# Minibinder design rounds against a putative WD40-like transcription factor

Target: a putative transcription factor of the WD40-like family.

Target sequence: MSHSQTQQTLISLDSPEPNVTLPNPFSNSDPTRIPTLFHVSFNQDSGCFAACTDRGFRIFNCDPFREIFRRDFVPGGGIGLVSMLFRCNILAFVGGGPDPLHPINKVMIWDDHQSRCIGELSFRSEVKGVRLRRHEIVVVLGHRIFVYNFADLKVLH
Starting binder sequence: SSSKDKFKLKAQLFIALLSLIPVLSQRAKGNPKRYEKEINELQELLSNIPDMSDEEAKKIMKKYGFESSFSKDEYREQIEKAANRFPLSSFFR

Computed backbone of the complex, before any changes:
Amino acid sequence: MSHSQTQQTLISLDSPEPNVTLPNPFSNSDPTRIPTLFHVSFNQDSGCFAACTDRGFRIFNCDPFREIFRRDFVPGGGIGLVSMLFRCNILAFVGGGPDPLHPINKVMIWDDHQSRCIGELSFRSEVKGVRLRRHEIVVVLGHRIFVYNFADLKVLH
Amino acid sequence: SSSKDKFKLKAQLFIALLSLIPVLSQRAKGNPKRYEKEINELQELLSNIPDMSDEEAKKIMKKYGFESSFSKDEYREQIEKAANRFPLSSFFR
């Protein structure tokens, strides 16, 4: 039982409007709650890394150290694996955690310029690893490895 | 080179501190107050990392016992070891 929501936000419980109270000011959608980290993956030159969390993913630059961008998916936004492609807008990710964004047997191809998935690969079992390369996508399932052409998502091996 | 060390240091510190928080939360055993002060301090450290000097980042790495470079397996072990440095409440030891 991997994690719990033991932290509360430092954001004020009150709305910006005084004396106006709405139910559920402390929902899981609180943007200041520190997300639970599931996985970290560096890009191909180790200049950036991606953090997989229970509410989406966050991308960081190593030098200067700063968050580049994040995508929050709530509720059910768990990301278990992510692979960047150098510094470009394309990522591959797989759902993870107790409340995964997508089924754990699917590799989703995300285009951050379009803010949507532009492709997917579905498998018969849980995806254990994913790695983007310049021309291919490598997917690991248990004891098997699949390699796909990146441009058309056709299997190469 | 010193620029390569700079790349690793702050990123490693950030990942390590961020990973430590859920371990402390799990060790609180459903008592959200047990490590509240310590978790708040870690959250403040995390927000300050972009502006830290390398000297301050090294000091914090040493404080929590993090090595500047470690593998995936050593990473998990170091996070658990760092969590052991946080006291249980004096009452529940």
């Amino acid at each position: 039982m991997s994690h719990s929501q033991t932290q509360q936000t430092l954001i004020s419980l009150d709305s910006p409007e005084p004396n106006v109270t709405l139910p559920n000011p402390f929902s899981n959608s609180d943007p200041t709650r520190i997300p639970t980290l599931f996985h970290v993956s560096f890009n191909q030159d180790s200049g950036c890394f991606a953090a997989c969390t229970d509410r989406g993913f966050r991308i960081f630059n190593c030098d200067p150290f700063r968050e580049i961008f994040r995508r929050d998916f709530v509720p059910g936004g768990g990301i278990g694996l992510v692979s960047m492609l150098f510094r470009c807008n394309i990522l591959a990710f797989v759902g993870g955690g107790p409340d995964p964004l997508h089924p754990i047997n699917k590799v989703m191809i995300w285009d951050d310029h379009q803010s949507r998935c532009i492709g997917e690969l579905s498998f018969r079992s849980e995806v254990k690893g994913v790695r983007l390369r310049r021309h291919e996508i490598v997917v690991v399932l248990g004891h098997r490895i699949f390699v796909y052409n990146f441009a058309d998502l056709k299997v190469l091996h | 080179s010193s620029s390569k060390d700079k790349f690793k240091l702050k990123a490693q510190l950030f990942i390590a501190l961020l990973s430590l928080i859920p371990v402390l939360s799990q060790r609180a055993k459903g008592n959200p107050k047990r490590y509240e002060k310590e978790i708040n301090e870690l959250q403040e450290l995390l927000s300050n990392i972009p502006d830290m000097s390398d000297e301050e980042a090294k000091k914090i790495m040493k404080k929590y016992g993090f090595e500047s470079s470690f593998s995936k397996d050593e990473y998990r072990e170091q996070i658990e070891k760092a969590a052991n440095r946080f006291p249980l409440s004096s009452f529940f030891r």

Structures and outcomes here are all computed, each change being judged by how well a structure prediction model rates the resulting interface, and nothing has been measured.

1. K10Y + P22Y. Both positions lie in the binder's helix 1. The model does not settle on a trustworthy pose for the starting design, so what Lys10 and Pro22 touch is unknown. Incorporating K10Y + P22Y is predicted to reduce affinity, and the start remains the incumbent. The variant has no reliable pose either, so the contacts offer no explanation and neither tyrosine can be singled out.

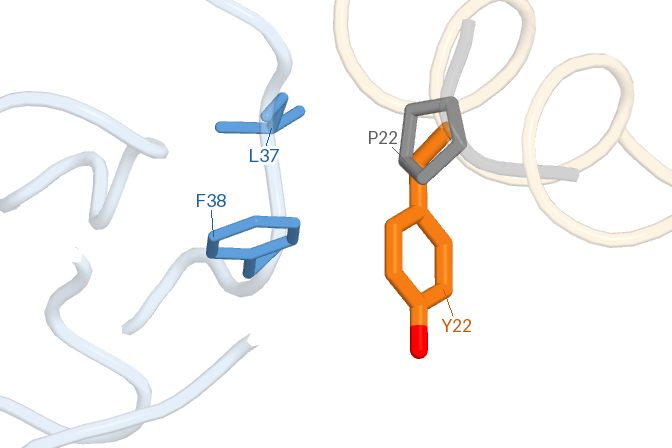
P22Y, with the old side chain in gray, the new one in orange and the target's Leu37 and Phe38 in blue; the old binder is laid onto the new pose. Only one of the repeated predictions is pictured each time, with dashes for its possible hydrogen bonds; the text follows the consensus of the predictions, so the two can differ.

2. A11I + I15T. These helix 1 changes move bulk around: Ala11 gains it, while Ile15 gives up some and takes on a hydroxyl. The incumbent still lacks a dependable pose, so the old contacts are unknown. The predicted interface for A11I + I15T is likely worse than that of the incumbent, which stays. No clear pose emerges, and the reason stays open.

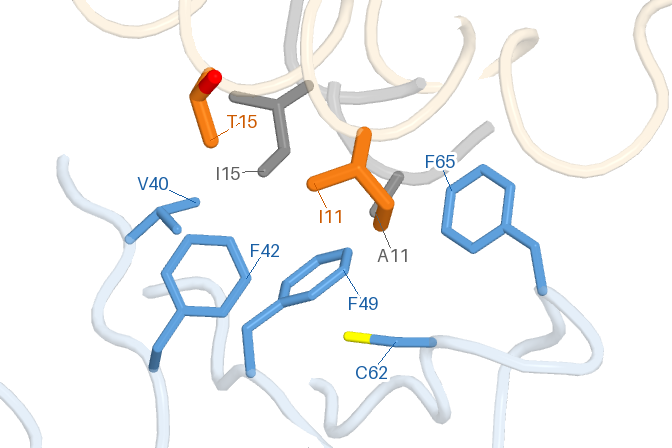
A11I and I15T, shown with the target's Val40, Phe42, Phe49, Cys62 and Phe65.

3. P22T + R93N. Position 22 is in helix 1 and position 93 is the C-terminal loop residue. Neither has a known contact beforehand. For the P22T + R93N variant, predicted affinity for the target relative to the incumbent rises, and both changes are carried forward. The model now gives a usable pose, with Thr22 against the target's Thr36 and Asn93 making no lasting contact. Threonine suits a helix better than proline, which may help, but the two changes were not separated.

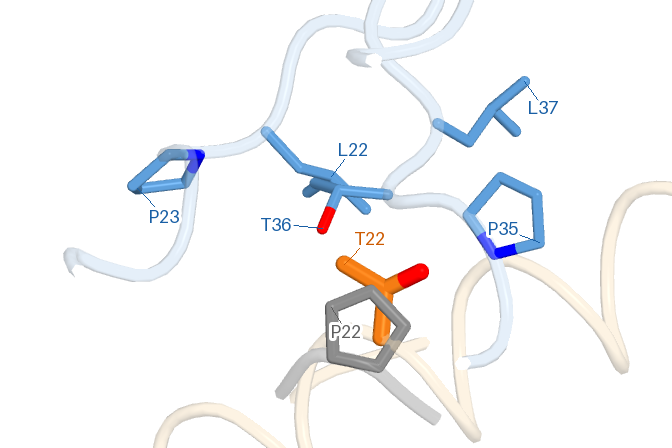
P22T, shown with the target's Leu22, Pro23, Pro35, Thr36 and Leu37; the old binder is laid onto the new pose.

4. I49Q + K72R. In the incumbent, Ile49 of helix 2 sits against the target's Phe65, and Lys72 of helix 4 lies along the target's Asn19. I49Q + K72R appears to impair binding to the target, by a wide margin in the prediction, and is dropped. The pose is lost. K72R keeps the positive charge, whereas I49Q puts a polar amide where a greasy side chain met an aromatic ring; that is the likelier problem, though the pair was only tested together.

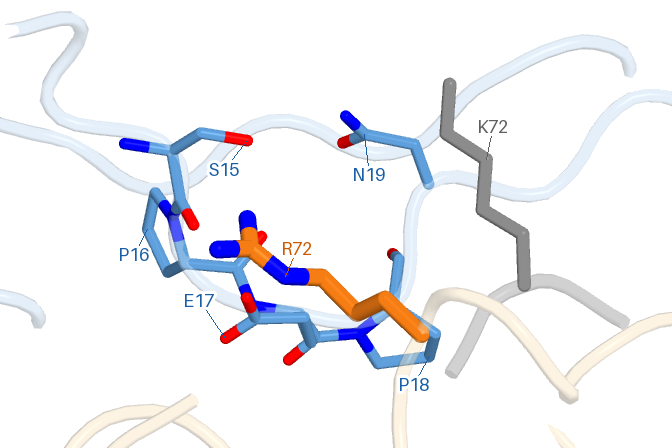
K72R, shown with the target's Ser15, Pro16, Glu17, Pro18 and Asn19; the variant is laid onto the earlier pose.

5. F7L + A11R. Phe7, in the loop before helix 1, has no lasting contact in the incumbent. Ala11 rests against the target's Phe49 and Phe65. My guess is that F7L + A11R weakens binding, and the predicted drop is large; the incumbent stays. No reliable pose remains. Arginine would bring length and charge to a spot where a small side chain faces two aromatic rings, a plausible cause, although F7L may contribute.

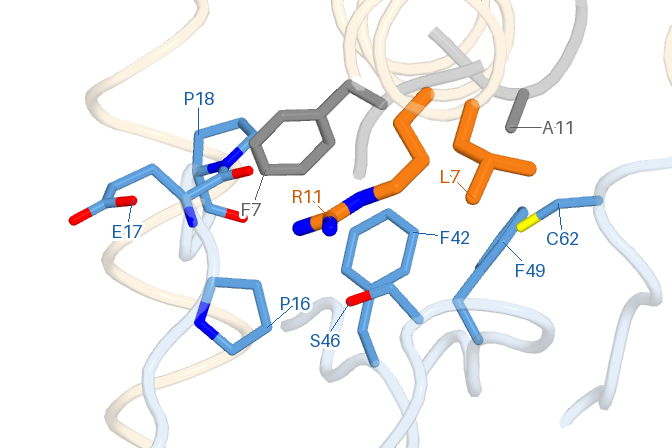
F7L and A11R, shown with the target's Pro16, Glu17, Pro18, Phe42, Ser46, Phe49 and Cys62; the variant is laid onto the earlier pose.

6. I15V + T22Y. Ile15 fits against the target's Val40 and Phe49, and Thr22 against its Thr36. Incorporating I15V + T22Y is predicted to reduce affinity, so neither change is kept. The pose becomes unreliable. Tyrosine is much bulkier than threonine and may not fit at position 22, where P22Y also arrived in a losing pair, but the slightly smaller valine could share the blame.

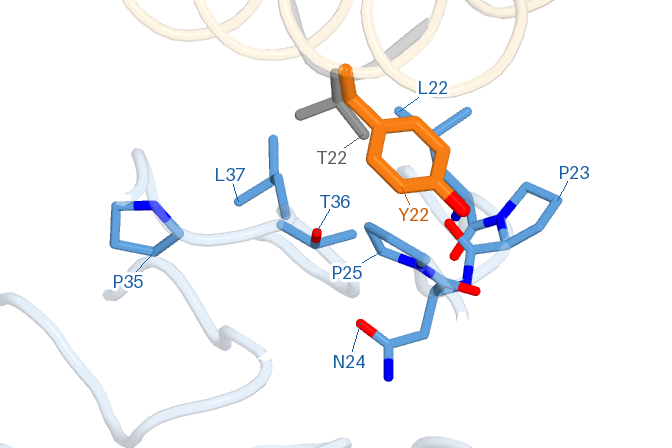
T22Y, shown with the target's Leu22, Pro23, Asn24, Pro25, Pro35, Thr36 and Leu37; the variant is laid onto the earlier pose.

7. L18F. Leu18, in the middle of helix 1, touches the target's Leu37. The predicted interface for L18F is likely far better than that of the incumbent, and Phe18 is carried forward. The new ring reaches the target's Ile34 and Pro35 as well as Leu37, while the pose shifts and Ala11 loses Phe49. The larger aromatic surface probably covers more of this greasy patch. As a single change, L18F earns the gain itself.

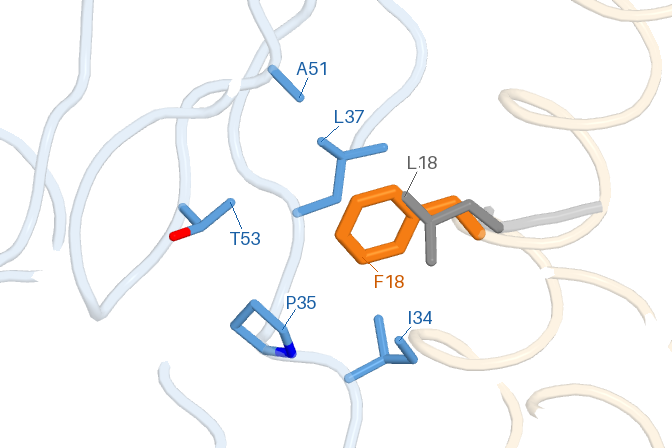
L18F, shown with the target's Ile34, Pro35, Leu37, Ala51 and Thr53.

8. K8P + Q43E. Lys8, in the loop before helix 1, has no lasting contact, and Gln43 of helix 2 lies against the target's Ile34. For the K8P + Q43E variant, predicted affinity relative to the incumbent rises, and both changes are carried forward. The pose shifts: Pro8 now meets the target's Cys62 and Asp63, while Glu43 keeps Ile34 and adds a salt bridge to Arg33. The new charge pairing is a likely contributor, but the share owed to each change is unknown.

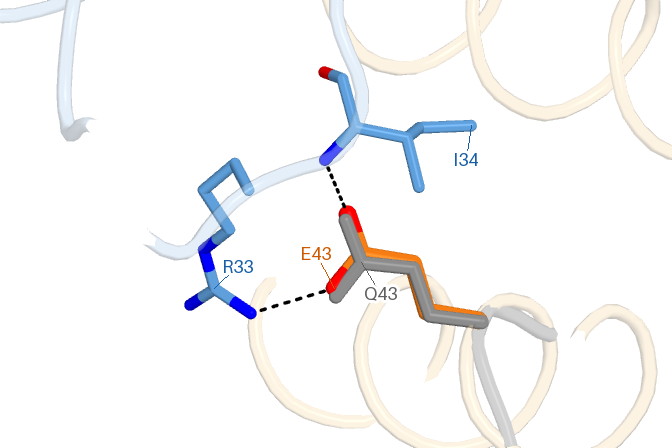
Q43E, shown with the target's Arg33 and Ile34; the old binder is laid onto the new pose.

9. G30V + E43I. Gly30, in the loop after helix 1, makes no lasting contact. Glu43 holds the target's Arg33 through a salt bridge and also touches Ile34. G30V + E43I appears to impair binding to the target in the prediction, and the incumbent stays. Ile43 keeps the Ile34 contact but cannot pair with Arg33's charge, which probably costs something. Val30 gains no lasting contact, though its effect on the loop cannot be excluded.

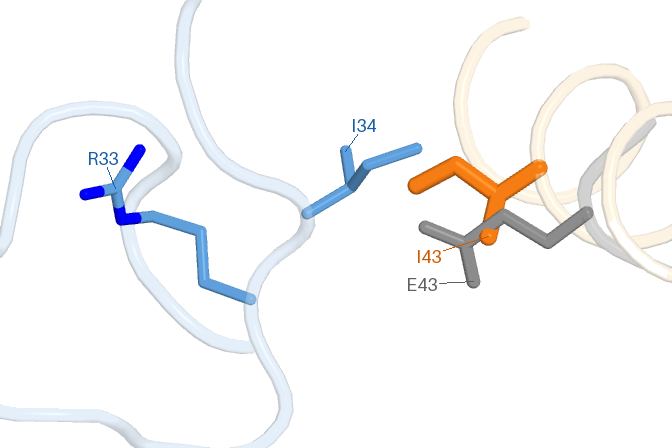
E43I, shown with the target's Arg33 and Ile34.

10. F14V + K72N. Phe14, in helix 1, nestles among three target aromatics, Phe49, Phe60 and Phe65. Lys72, in helix 4, only grazes the target's Leu10. My guess is that F14V + K72N weakens binding, with a large predicted loss, and neither change is kept. The pose is no longer reliable. Valine has no ring and far less surface to offer those phenylalanines, so F14V is the more likely cause, though not an isolated one.

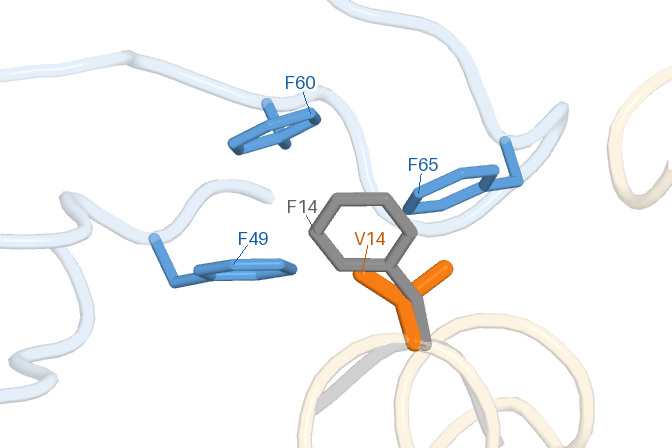
F14V, shown with the target's Phe49, Phe60 and Phe65; the variant is laid onto the earlier pose.

11. I15T + L46Y. Ile15 sits against the target's Val40 and Phe49, and Leu46 of helix 2 against its Ile34. Incorporating I15T + L46Y is predicted to reduce affinity strongly, and the incumbent stays. The pose is lost. Both changes put a hydroxyl where a purely greasy side chain had been, which may suit these hydrophobic neighbours poorly; the round cannot say which matters more.

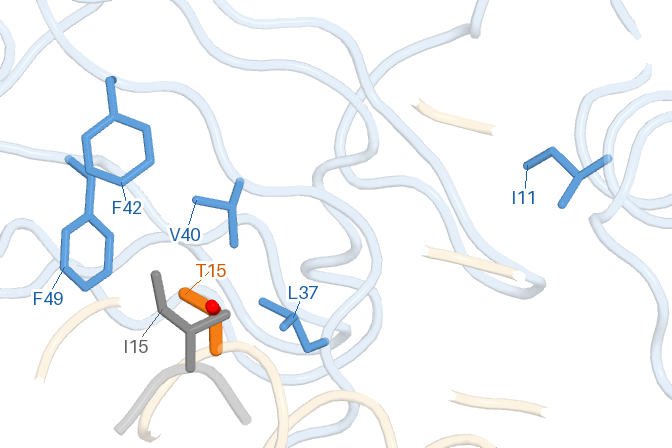
I15T, shown with the target's Ile11, Leu37, Val40, Phe42 and Phe49.

12. Q26E. Gln26, near the end of helix 1, has only a marginal contact with the target's Thr36. The predicted interface for Q26E is likely about equal to that of the incumbent, so the change is not carried forward. The pose shifts and Glu26 has no lasting contact. Little was at stake at this position, which fits the flat result.

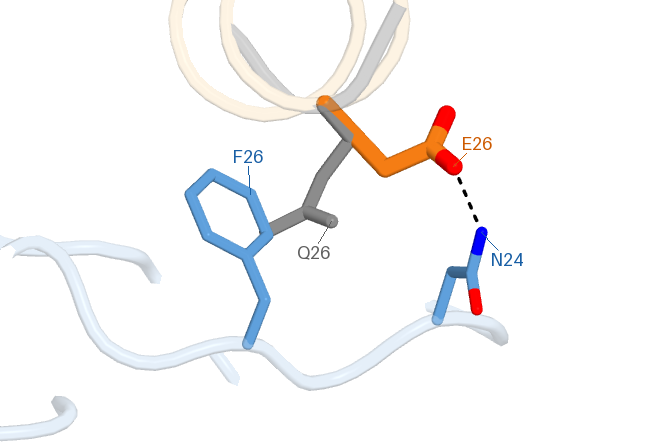
Q26E, shown with the target's Asn24 and Phe26; the old binder is laid onto the new pose.

13. A11L + E36F. Ala11 now lies against the target's Cys62 and Phe65, while Glu36 of helix 2 has no lasting contact. For the A11L + E36F variant, predicted affinity relative to the incumbent falls steeply, and both changes are dropped. No reliable pose survives. Leucine is greasy enough for this site but larger than alanine, so crowding is a reasonable suspicion; E36F could also play a part.

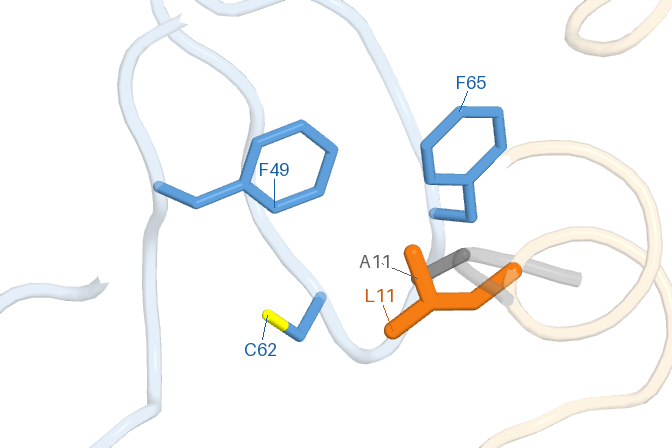
A11L, shown with the target's Phe49, Cys62 and Phe65.

14. I21E + E43D. Ile21, in helix 1, touches the target's Ile34. Glu43 touches Ile34 too and forms the salt bridge to Arg33. I21E + E43D appears to impair binding to the target in the prediction, and the incumbent stays. Both new residues still meet Ile34, but the salt bridge disappears and Phe18 loses Ile34 as the pose shifts. Aspartate is shorter than glutamate, which may explain the lost pairing; I21E may add its own cost.

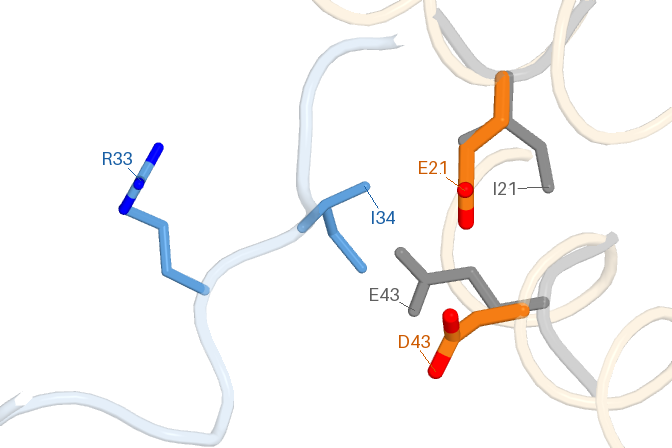
I21E and E43D, shown with the target's Arg33 and Ile34.

15. E36W + R76Y. Neither Glu36 in helix 2 nor Arg76 in helix 4 has a lasting target contact in the incumbent. My guess is that E36W + R76Y leaves binding essentially unchanged, and neither change is carried forward. The pose shifts, Trp36 just brushes the target's Phe26 and Arg33, and Tyr76 finds nothing durable. Added aromatic surface probably brings little when it meets so little of the target.

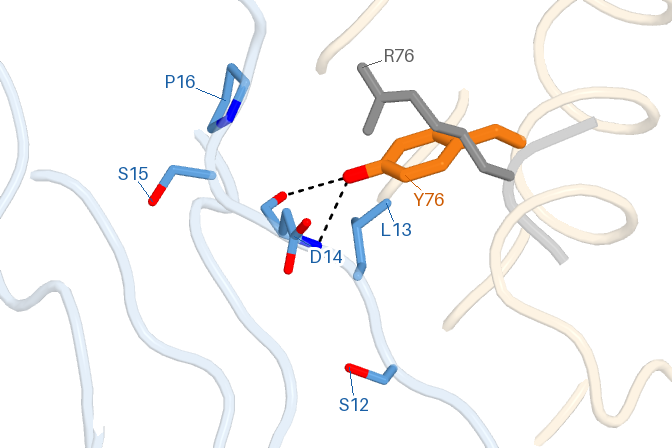
R76Y, shown with the target's Ser12, Leu13, Asp14, Ser15 and Pro16.

16. K29F + K72F. Lys29, in the loop after helix 1, skims the target's Val20, and Lys72 of helix 4 skims its Leu10. Incorporating K29F + K72F is not predicted to alter affinity noticeably, so the incumbent stays. After a shift in pose, Phe29 lightly meets the target's Pro23 and Phe72 its Leu13. One set of weak contacts replaces another, consistent with the level result.

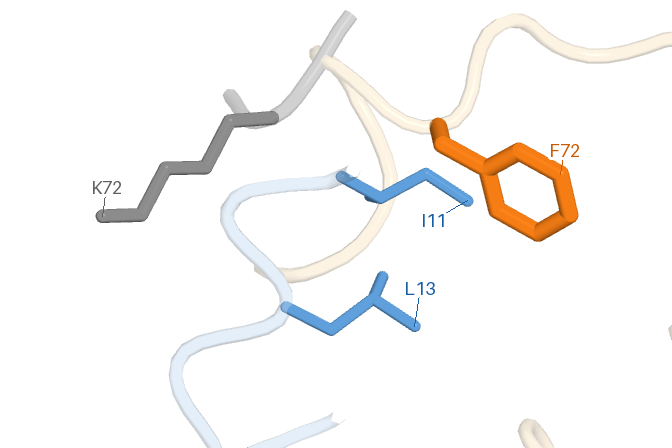
K72F, shown with the target's Ile11 and Leu13; the old binder is laid onto the new pose.

17. S71T + K72N. Ser71, in the loop before helix 4, has no lasting contact, and Lys72 only grazes the target's Leu10. The predicted interface for S71T + K72N is likely better than that of the incumbent, and both changes are carried forward. Neither new residue holds on to the target. The pose shifts and Ser25 of helix 1 gains the target's Phe26, but the contacts do not really explain the improvement.

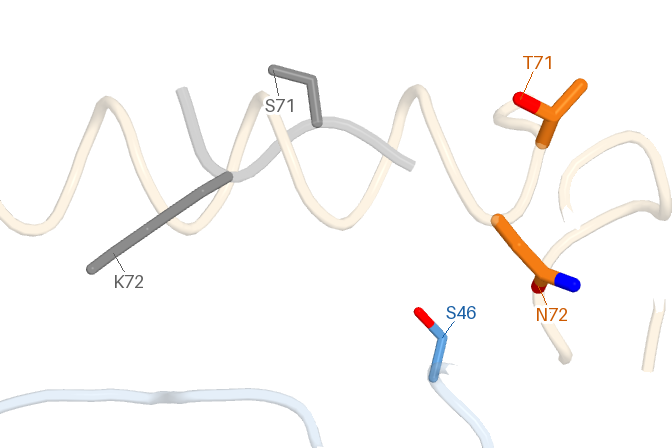
S71T and K72N, shown with the target's Ser46; the old binder is laid onto the new pose.

The best design overall is the one from round 17, carrying P22T, R93N, L18F, K8P, Q43E, S71T and K72N. It is predicted to be far better than the start, with a confident interface.

Final binder sequence: SSSKDKFPLKAQLFIALFSLITVLSQRAKGNPKRYEKEINELEELLSNIPDMSDEEAKKIMKKYGFESSFTNDEYREQIEKAANRFPLSSFFN

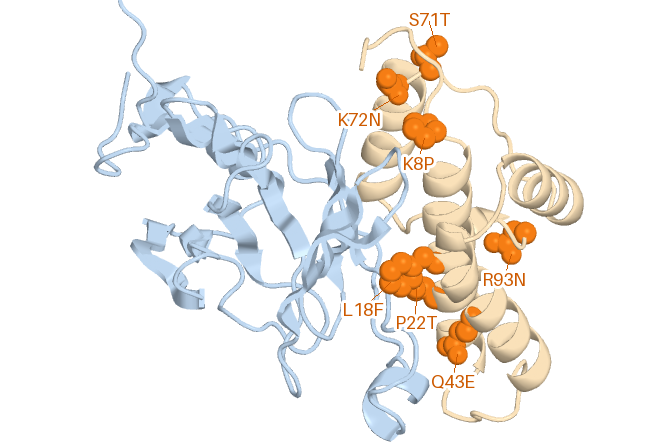
The whole final complex, with the target in pale blue, the binder in pale orange and the side chains that differ from the start as orange spheres.

What this target wants from a binder

The predictions favor a largely greasy helix 1 laid across the target's hydrophobic surface. Position 18 gives the clearest lesson: phenylalanine beats leucine on its own, meeting the target's Ile34, Pro35 and Leu37. Position 14 seems to need a large aromatic among Phe49, Phe60 and Phe65, and position 15 a full-sized isoleucine against Val40 and Phe49. Position 11 seems to want something small: isoleucine, arginine and leucine all came in losing pairs. At position 22, threonine appears in a winning pair and tyrosine in two losing ones. In the final model Thr22 also hydrogen-bonds to the backbone of the target's Leu37.

Helix 2 adds greasy contacts through Leu46 to the target's Ile34 and Ile49 to its Phe65, plus one well-placed charge. Glutamate at position 43 pairs with Arg33; isoleucine and aspartate both lose that bridge, in pairs predicted to be worse. Helix 4 contributes Tyr75 and Ile79 around the target's Phe42, and Glu80 in a salt bridge with Arg131, though none of these three was varied.

What to avoid, then, is polarity or lost bulk at the buried greasy positions, extra size at position 11, and giving up the negative charge that faces Arg33. Most of these lessons rest on paired changes, so they are leanings; only L18F and the neutral Q26E were tested alone. Changes at the edge, such as positions 26 and 29, seem to matter little. Position 72 follows its partners: asparagine there appears in both a losing and a winning pair.